Reading an antibody interface with a bacterial ferredoxin domain

The target is a bacterial (2Fe-2S) ferredoxin domain-containing protein, and the binder is an antibody Fv.

Target sequence: MNRLKICTGRVCSDYGSAYLFDRAKAELAGSETALKVEPCACLGKCESAVNVRFESDKDPVDYSNVTGPGLAEILKNILKK

Starting design: VH: QVQLVQSGAEVKKPGSSVKVSCKASGGSINLLAISWVRQAPGQGLEWMGWIHSKLRLENYAQKFQGRVIITADESSNTAYMELNSLKSEDTAVYYCAKQVVVGISSDGGDSYYTLDIWGQGTMVTVSS VL: DIVLTQTPLSLPVSLGDQASISCRSSQSLDDSDGDSYLHWYLQKPGQSPKLLIYKNSERFSGVPDRFSGSGSGTDFTLKISRVEAEDLGVYFCSQGYGYLGITFGAGTKLELK

Structure prediction before any mutation:
């Protein structure tokens, strides 16, 4: 199962990661796509908050400095089928 | 330590718009989520929407969708709420408040919020 | 929308009384860990609302211990063990969840007999 992990570590939470998490779930509501949105521990560099990871049967992809529009772009690319 | 100071009272005519400001101190508006709540005279509280400016995210209550625009300006450390097409029933005190996360569900549910610091309120009177 | 129903709408008291205010939610406010996300605000006359209790039972900074919150699921109670003059005003229960937004009860006015 594909997973989109949104960092809930202290720095990412201070930058509003909960709002990105809720937005991702809202954008996927009613979707047939097997994509699970999950919180995760700190993924690394705090200066690049908010950090997001996409996990699939391929190598993980990390995204940094994720905002609302950035999240929309990530989801669009993942859901491109 | 965060404080929110709002603009002064306004008297407006029906059909016009109002823009209320909410200046933050003790913190950067970019790192805050700001909610707007109104209270008609003698009535309860009604949530209007929120913004998180750094993330370029906002959410509006369905009742106000299409009439309310919530914005923020980092350089002035100020959030704004604009309400368009004013009617007499829009007469109310308008509050800004700092929205905080109090829980993230471990089972994949959404987050939980509350409003910890409130502005002093801005009276908007809509009359002809 | 999650609807919150407060009772009573008006609560006349004498100073020193115990006061109890009820809030009922249209759906459970519990998470899977057993935490309850019901909050209480106090609006004193002429003032903005102030956070009093969050997550059912957690007192906000500076709130005296005569205020306590309890309950779970859909039924919640705010208690004041000995009412003081500074406690007079309107009490609102509230919840906030994801993109559903924030809702409030209609308020309970705590006032002198």
């Amino acid at each position: 199962m594909n997973r989109l992990k949104i960092c809930t570590g202290r720095v990412c939470s201070d930058y509003g990661s909960a709002y990105l998490f809720d937005r991702a779930k809202a954008e996927l509501a009613g979707s047939e796509t097997a994509l699970k949105v999950e919180p995760c521990a700190c993924l690394g560099k705090c200066e690049s908050a908010v950090n997001v990871r996409f996990e699939s049967d391929k190598d993980p992809v990390d995204y940094s400095n994720v905002t609302g529009p950035g999240l929309a772009e990530i989801l669009k690319n993942i859901l491109k089928k | 330590q965060v404080q929110l100071v709002q603009s002064g009272a306004e008297v407006k005519k029906p059909g016009s718009s109002v823009k209320v400001s909410c200046k933050a101190s003790g913190g950067s508006i970019n790192l805050l989520a700001i909610s707007w709540v109104r209270q008609a005279p003698g009535q309860g509280l009604e949530w209007m929407g929120w913004i998180h400016s750094k993330l370029r995210l906002e959410n509006y209550a369905q009742k106000f969708q299409g009439r309310v625009i919530i914005t923020a300006d980092e350089s002035s450390n100020t959030a704004y709420m604009e309400l368009n097409s004013l009617k007499s029933e829009d007469t109310a005190v308008y509050y800004c408040a700092k929205q905080v996360v109090v829980g993230i569900s471990s089972d994949g549910g959404d987050s939980y919020y509350t409003l910890d610091i409130w502005g002093q309120g801005t009276m908007v009177t809509v009359s002809s | 929308d999650i609807v919150l129903t407060q009772t009573p709408l008006s609560l006349p008291v004498s100073l020193g009384d115990q006061a109890s205010i009820s809030c009922r939610s249209s759906q459970s406010l519990d998470d899977s860990d057993g935490d309850s996300y019901l909050h209480w605000y106090l609006q004193k006359p002429g003032q903005s609302p102030k956070l009093l209790i969050y997550k059912n039972s957690e007192r906000f900074s500076g709130v005296p211990d005569r205020f306590s919150g309890s309950g779970s699921g859909t039924d919640f109670t705010l208690k004041i063990s000995r009412v003081e003059a500074e406690d007079l005003g309107v009490y609102f229960c509230s919840q906030g969840y994801g993109y559903l937004g924030i809702t409030f009860g209609a308020g309970t006015k705590l006032e002198l007999k």

Every structure and every effect on binding here is a computer prediction, with nothing measured. Numbering is sequential along each chain. Binder residues carry VH or VL, and unprefixed residues are the target's.

The starting design sits over a helical stretch of the target. VH A33, W50, H52, L57, V101 and Y113 surround Y19, while VH L31 and K54 meet Y15. VH L55 and G68 share a backbone hydrogen bond. VH S111 and Y113 hydrogen-bond to D22, with the like-charged VH D110 nearby, and VL Y99 rests against D22 and R23. This is the first working design.

1. What happens with VH L to N at position 55, R to V at 56 and D to A at 110, plus VL Y to D at 99? Result: The variant is predicted to bind worse. VH N55 hydrogen-bonds to the backbone of Y15 and G16, and the like-charge pairing with D22 disappears. However, VL D99 gives up the tyrosine's contact with D22 and R23, and VH Y113 loses its hold on Y19 and D22, which may outweigh those gains.

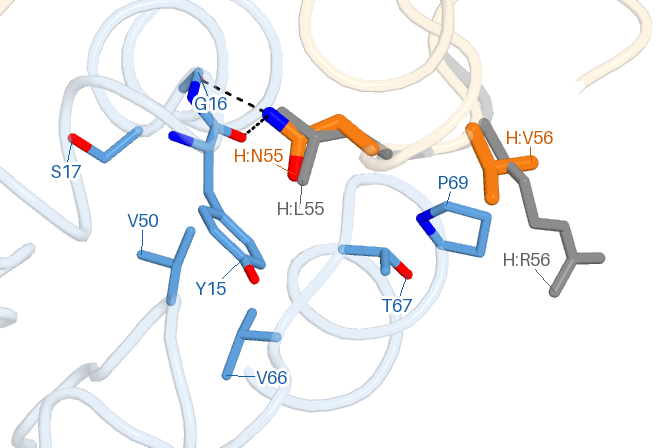
VH L to N at 55 and R to V at 56 near Y15, G16, T67 and P69, with old side chains gray, new ones orange and target residues blue. Only one of the repeated predictions is pictured each time, with dashes for its possible hydrogen bonds; a bond that most other predictions lack is treated as absent in the text.

2. How do VH L to I at position 31, L to F at 55 and Y to S at 113 fare with VL G to P at 98? Result: They are expected to reduce affinity. VH F55 reaches L20 and V50, and VL P98 meets Y19. But VH I31 leaves Y15, and the small VH S113 scarcely reaches Y19 and makes no bond to D22.

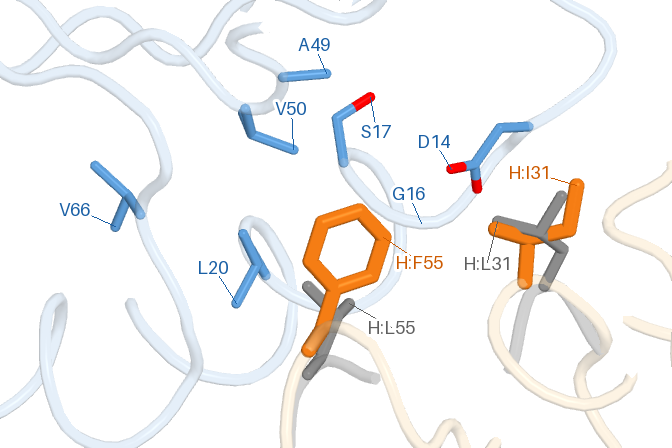
VH L to F at 55 and L to I at 31 near D14, G16, L20 and V50.

3. What about VH L to I at position 31, L to M at 57 and Y to F at 113, with VL Y to F at 99? Result: The set is predicted to be tolerated, with little change, and is not kept. VH M57 retains Y19 and G68, while both phenylalanines only graze D22. New hydrogen bonds, from VH R56 to T67 and VH Q99 to Y19, may compensate.

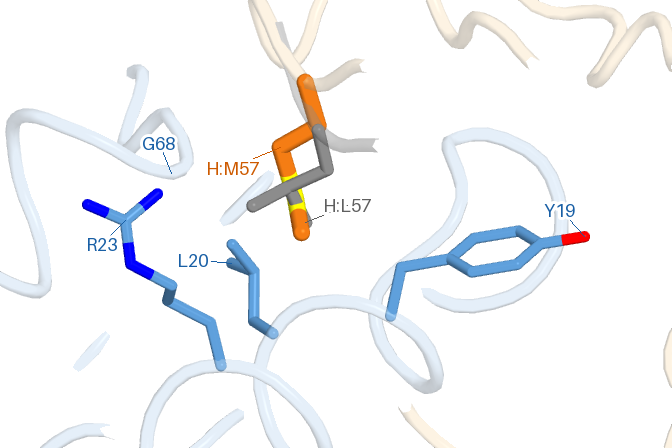
VH L to M at 57 beside Y19, L20, R23 and G68.

4. Does VH K to R at position 54 matter on its own? Result: Predicted binding is about the same, so the lysine stays. Both long, positively charged side chains lie against Y15, apparently doing the same job.

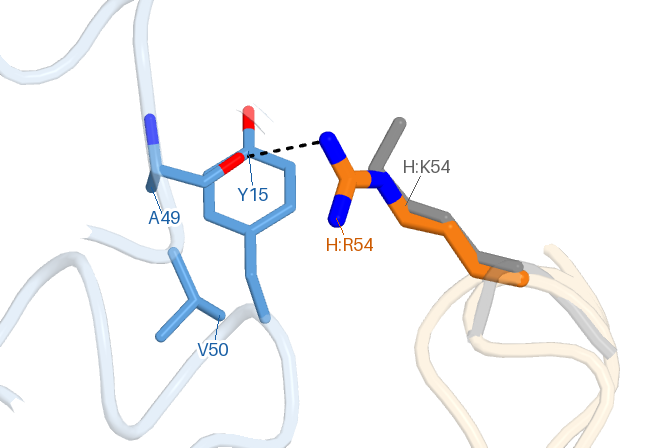
VH K to R at 54 near Y15 and V50.

5. What does VH S to V at position 111 do? Result: It is expected to enhance affinity and enters the working design. Serine's hydrogen bonds to D22 give way to valine's close fit against F21 and D22, and VH Y113 also settles against D22. A small nonpolar group probably suits this spot beside an aromatic ring, with VH Y113 still supplying a polar partner for D22.

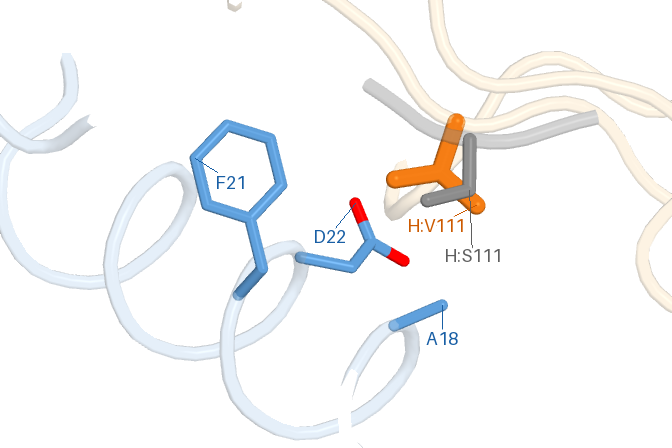
VH S to V at 111 beside A18, F21 and D22.

6. Next, what of VH L to F at position 55, L to M at 57, G to F at 109 and Y to K at 113? Result: The variant is predicted to bind much worse. VH K113 forms a salt bridge with D22, but VH M57 loses L20, VH F109 trades a backbone bond to K25 for contact with V37, and VH V111 leaves F21. The larger side chains may disturb how the loops sit.

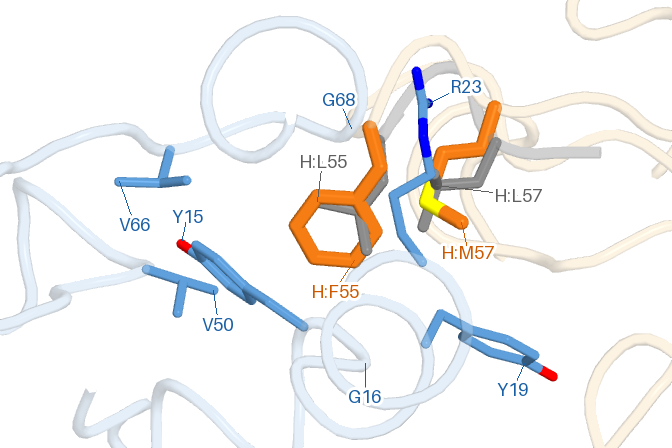
VH L to F at 55 and L to M at 57 near Y15, Y19, R23 and V50.

7. How does the interface take VH L to R at position 57, N to Y at 59, I to V at 104 and D to N at 110? Result: A large drop in affinity is expected. VH R57 pairs with D22 but sits near the like-charged R23 and abandons Y19, L20 and G68. Losing leucine's nonpolar fit is a plausible cause, though VH V104 also loosens from A18.

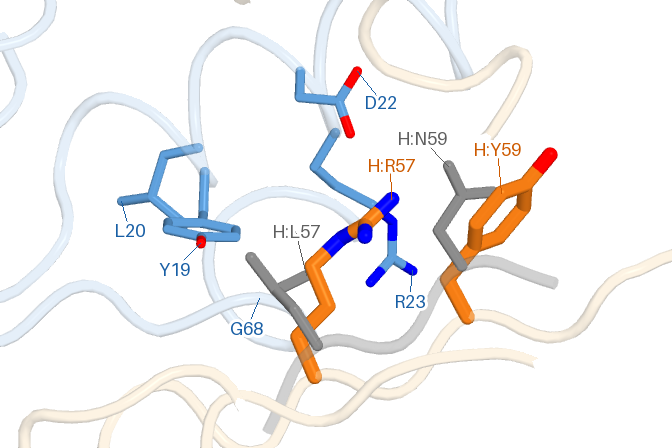
VH L to R at 57 and N to Y at 59 near Y19, L20, D22 and R23.

8. What follows from VH L to Q at position 57, Q to D at 99 and Y to N at 113, with VL Y to S at 99? Result: These mutations are predicted to be damaging. VH Q57 and D99 add hydrogen bonds to Y19, yet VH Q57 loses L20, VH N113 has no lasting contact, and VL S99 leaves A26. The new bonds seem a poor substitute for the lost packing.

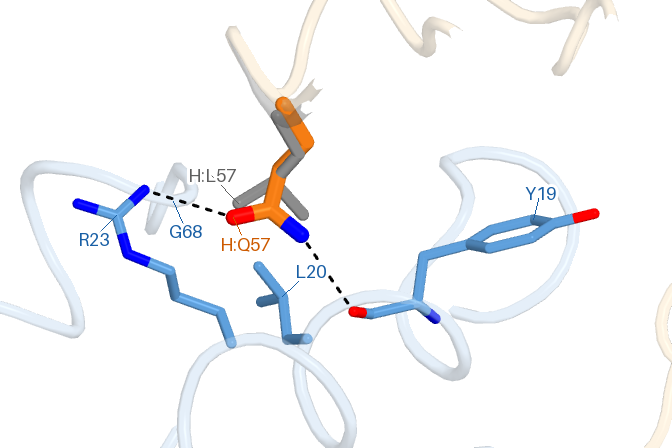
VH L to Q at 57 beside Y19, L20, R23 and G68.

9. And VH L to F at position 31, L to H at 57, N to D at 59 and G to M at 108? Result: Predicted binding is far worse. VH F31 meets Y15, but VH H57 engages only R23, giving up Y19, L20 and G68. This again suggests that polar residues fit VH position 57 poorly, although no variant changes it alone.

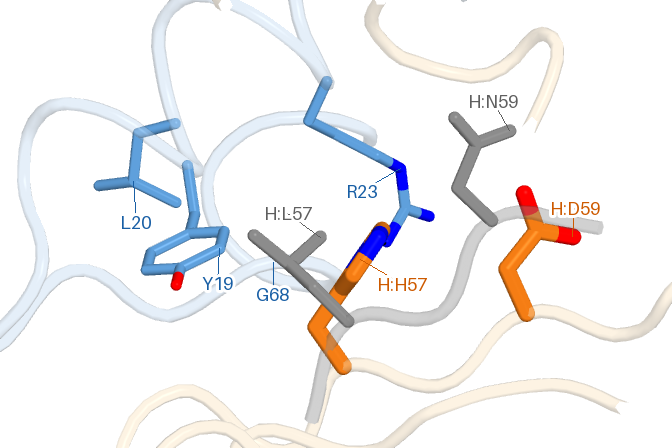
VH L to H at 57 and N to D at 59 near Y19, L20, R23 and G68.

10. What does VH L to F at position 55 do by itself? Result: It is expected to reduce affinity. Phenylalanine keeps leucine's contacts with G16, L20 and G68, but VH H52 loses G16, VH K54 loses Y15 and VH G109 loses its bond to K25. The ring may be too bulky to fit without shifting its neighbours.

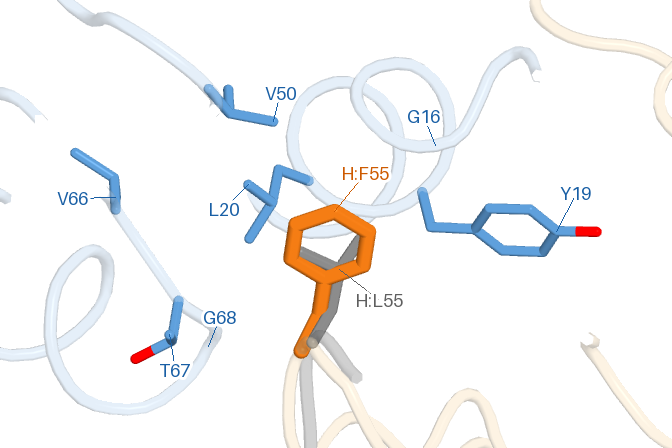
VH L to F at 55 near G16, L20, V50 and G68.

11. What if VH L to F at position 55 comes with V to P at 101, G to A at 108 and D to S at 110? Result: The combination is predicted to be strongly damaging. VH P101 still contacts A18 and Y19, and VH S110 bonds to D22. VH H52 and K54 again lose G16 and Y15, but the contacts do not explain why the drop is larger.

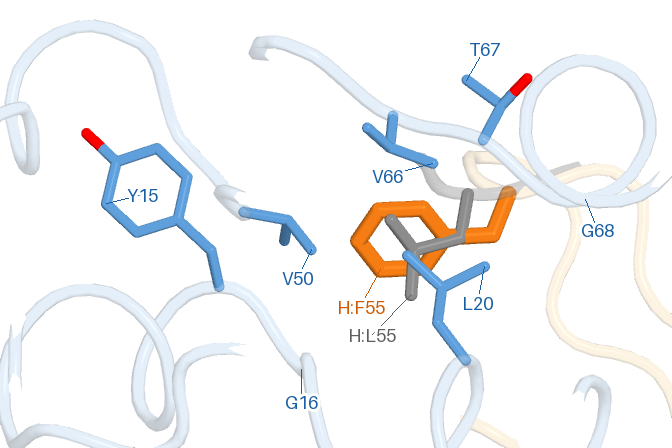
VH L to F at 55 near Y15, G16, L20 and V50.

12. How do VH H to L at position 52, Q to L at 99 and V to P at 100 fare with VL D to N at 35? Result: The variant is predicted to bind better and becomes the working design. The mutated positions keep essentially the same contacts, with VL N35 off the interface. VH L55 gains Y15, V50 and T67 while losing L20. Less polar surroundings for Y19 or a stiffer CDR-H3 could help, but no single mutation can be credited.

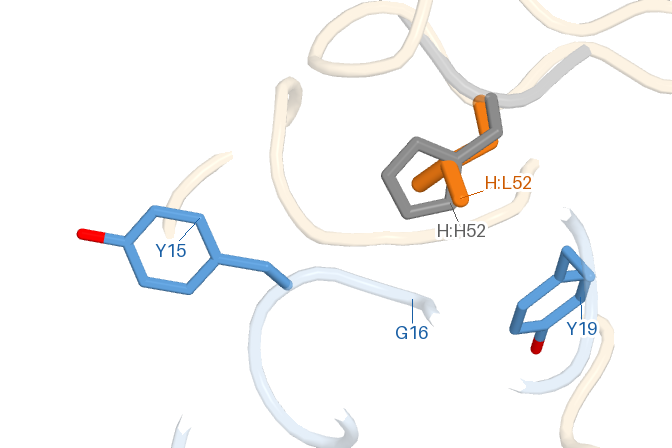
VH H to L at 52 beside Y15, G16 and Y19.

13. What about VH L to H at position 52, P to V at 100 and V to S at 111, plus VL L to P at 100? Result: Affinity is expected to fall. VH S111 regains its bonds to D22 but loses F21, VH H52 lacks contact with G16, and VH L55 leaves Y15, V50 and T67. This agrees with the earlier preference for valine at VH position 111.

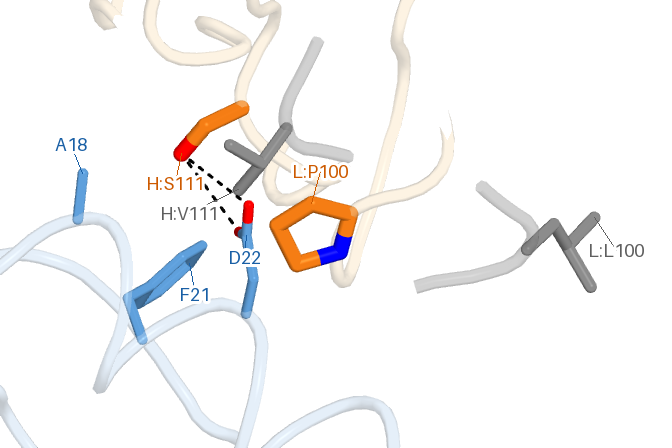
VH V to S at 111 and VL L to P at 100, with A18, F21 and D22 drawn.

14. What comes of VH I to L at position 104, S to D at 105, D to S at 107 and G to T at 108? Result: The set is predicted to be advantageous and joins the working design. VH I104 only brushed A18 and F21, whereas VH L104 nestles against F21 and P39. VH S106 also reaches P39, and VH T108 makes a backbone hydrogen bond to K25. Together these changes likely extend CDR-H3's grip to the strand beside the helix.

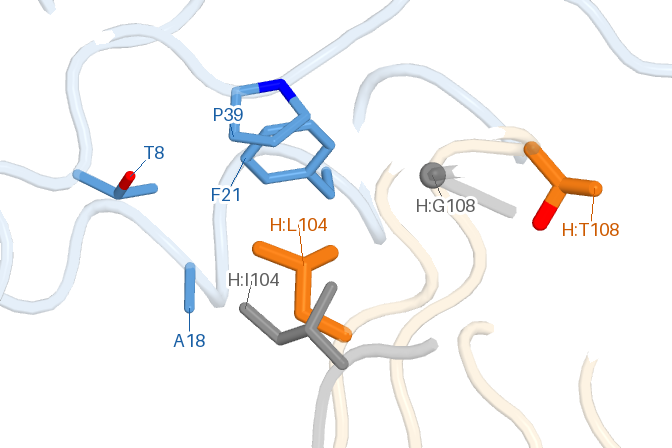
VH I to L at 104 and G to T at 108 near A18, F21 and P39.

15. How about VH K to E at position 54, N to Y at 59, S to Q at 107 and V to N at 111? Result: Much weaker binding is predicted. VH E54 still meets Y15, but VH N111 shifts from D22 to A18 and Y19, VH V101 leaves A18, and VH L99 loses its backbone bond to Y19. A polar residue at VH position 111 may contribute by unseating the loop.

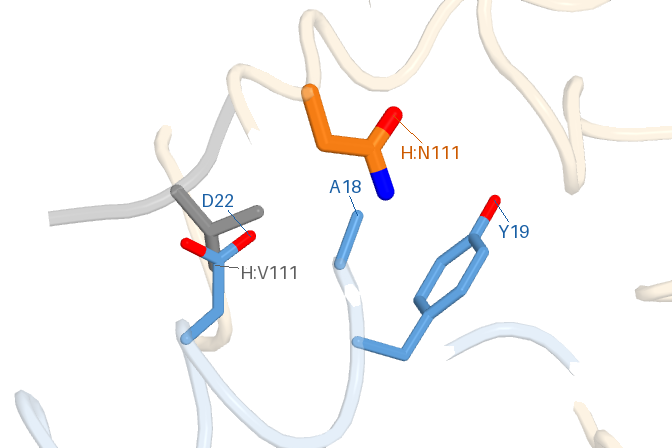
VH V to N at 111 near A18, Y19 and D22, with the old binder laid onto the new pose.

16. What happens with VH L to F at position 31, N to F at 59, S to T at 106 and S to E at 107? Result: These are predicted to be tolerated without gain, so none is kept. VH F31 and T106 preserve the contacts with Y15 and P39, and VH E107 only skims K36. VH F59 gains contact with D22, while VL Y99 loses A26.

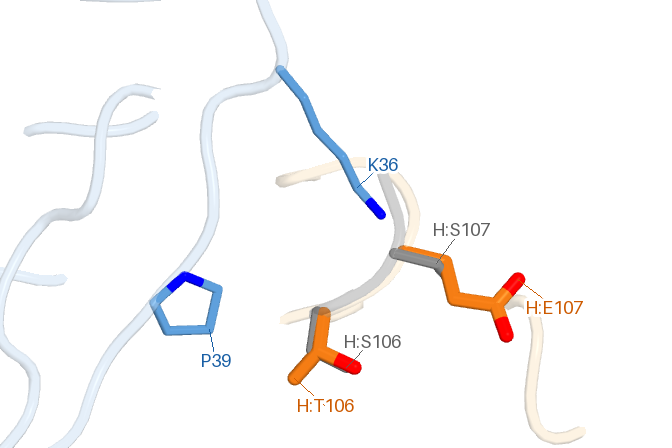
VH S to T at 106 and S to E at 107 near K36 and P39.

17. What is the effect of VH L to F at position 52, L to T at 99, P to V at 100 and L to I at 104? Result: The variant is predicted to bind worse. VH F52 adds contact with Y15 and G16, while VH L55 loses Y15. VH I104 withdraws from F21 and P39, suggesting that leucine's shape reaches this nonpolar patch better.

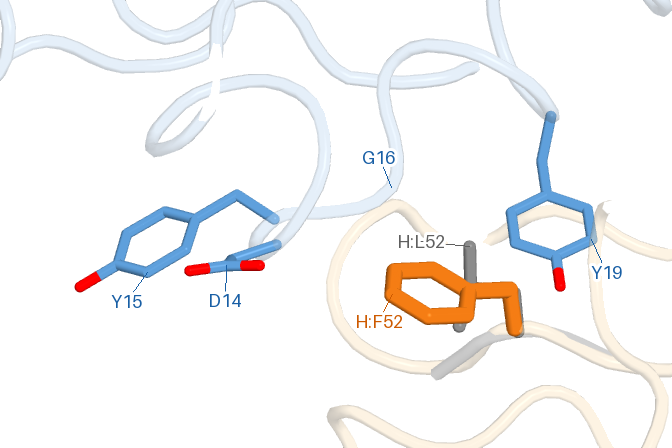
VH L to F at 52 near Y15, G16 and Y19.

The best design overall is variant 14, which also carries the mutations of variants 5 and 12. It is predicted to bind far better than the start, with a confidently modelled interface.

Final design: VH: QVQLVQSGAEVKKPGSSVKVSCKASGGSINLLAISWVRQAPGQGLEWMGWILSKLRLENYAQKFQGRVIITADESSNTAYMELNSLKSEDTAVYYCAKLPVVGLDSSTGDVYYTLDIWGQGTMVTVSS VL: DIVLTQTPLSLPVSLGDQASISCRSSQSLDDSDGNSYLHWYLQKPGQSPKLLIYKNSERFSGVPDRFSGSGSGTDFTLKISRVEAEDLGVYFCSQGYGYLGITFGAGTKLELK

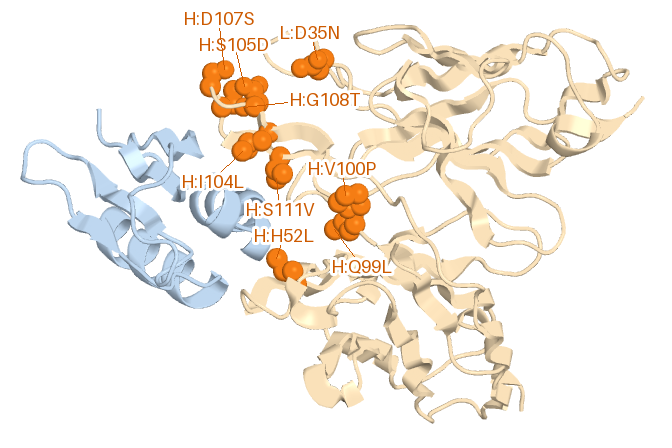
The final complex, with the target pale blue, the binder pale orange and side chains that differ from the start as orange spheres.

The predictions favor a largely nonpolar enclosure of Y19, built from VH A33, W50, L52, L57, V101 and Y113. They favor leucine at VH 55, between Y15, G16, L20 and V50, and a small nonpolar valine at VH 111 beside D22. VH L104 against F21 and P39 also belongs to the favored design, though it is never tested alone. Polar contacts complete the interface: VH Y113 and the backbone of VL Y99 bond to D22, while the VH T108 backbone and a salt bridge from VH D110 hold K25.

The clearest mutation to avoid is phenylalanine at VH 55. On evidence from combined mutations, the predictions also disfavor polar or charged residues at VH 57 and 111, and loss of the aromatic ring at VH 113. On this surface, an extra hydrogen bond or salt bridge is seldom predicted to repay the loss of a snug nonpolar fit.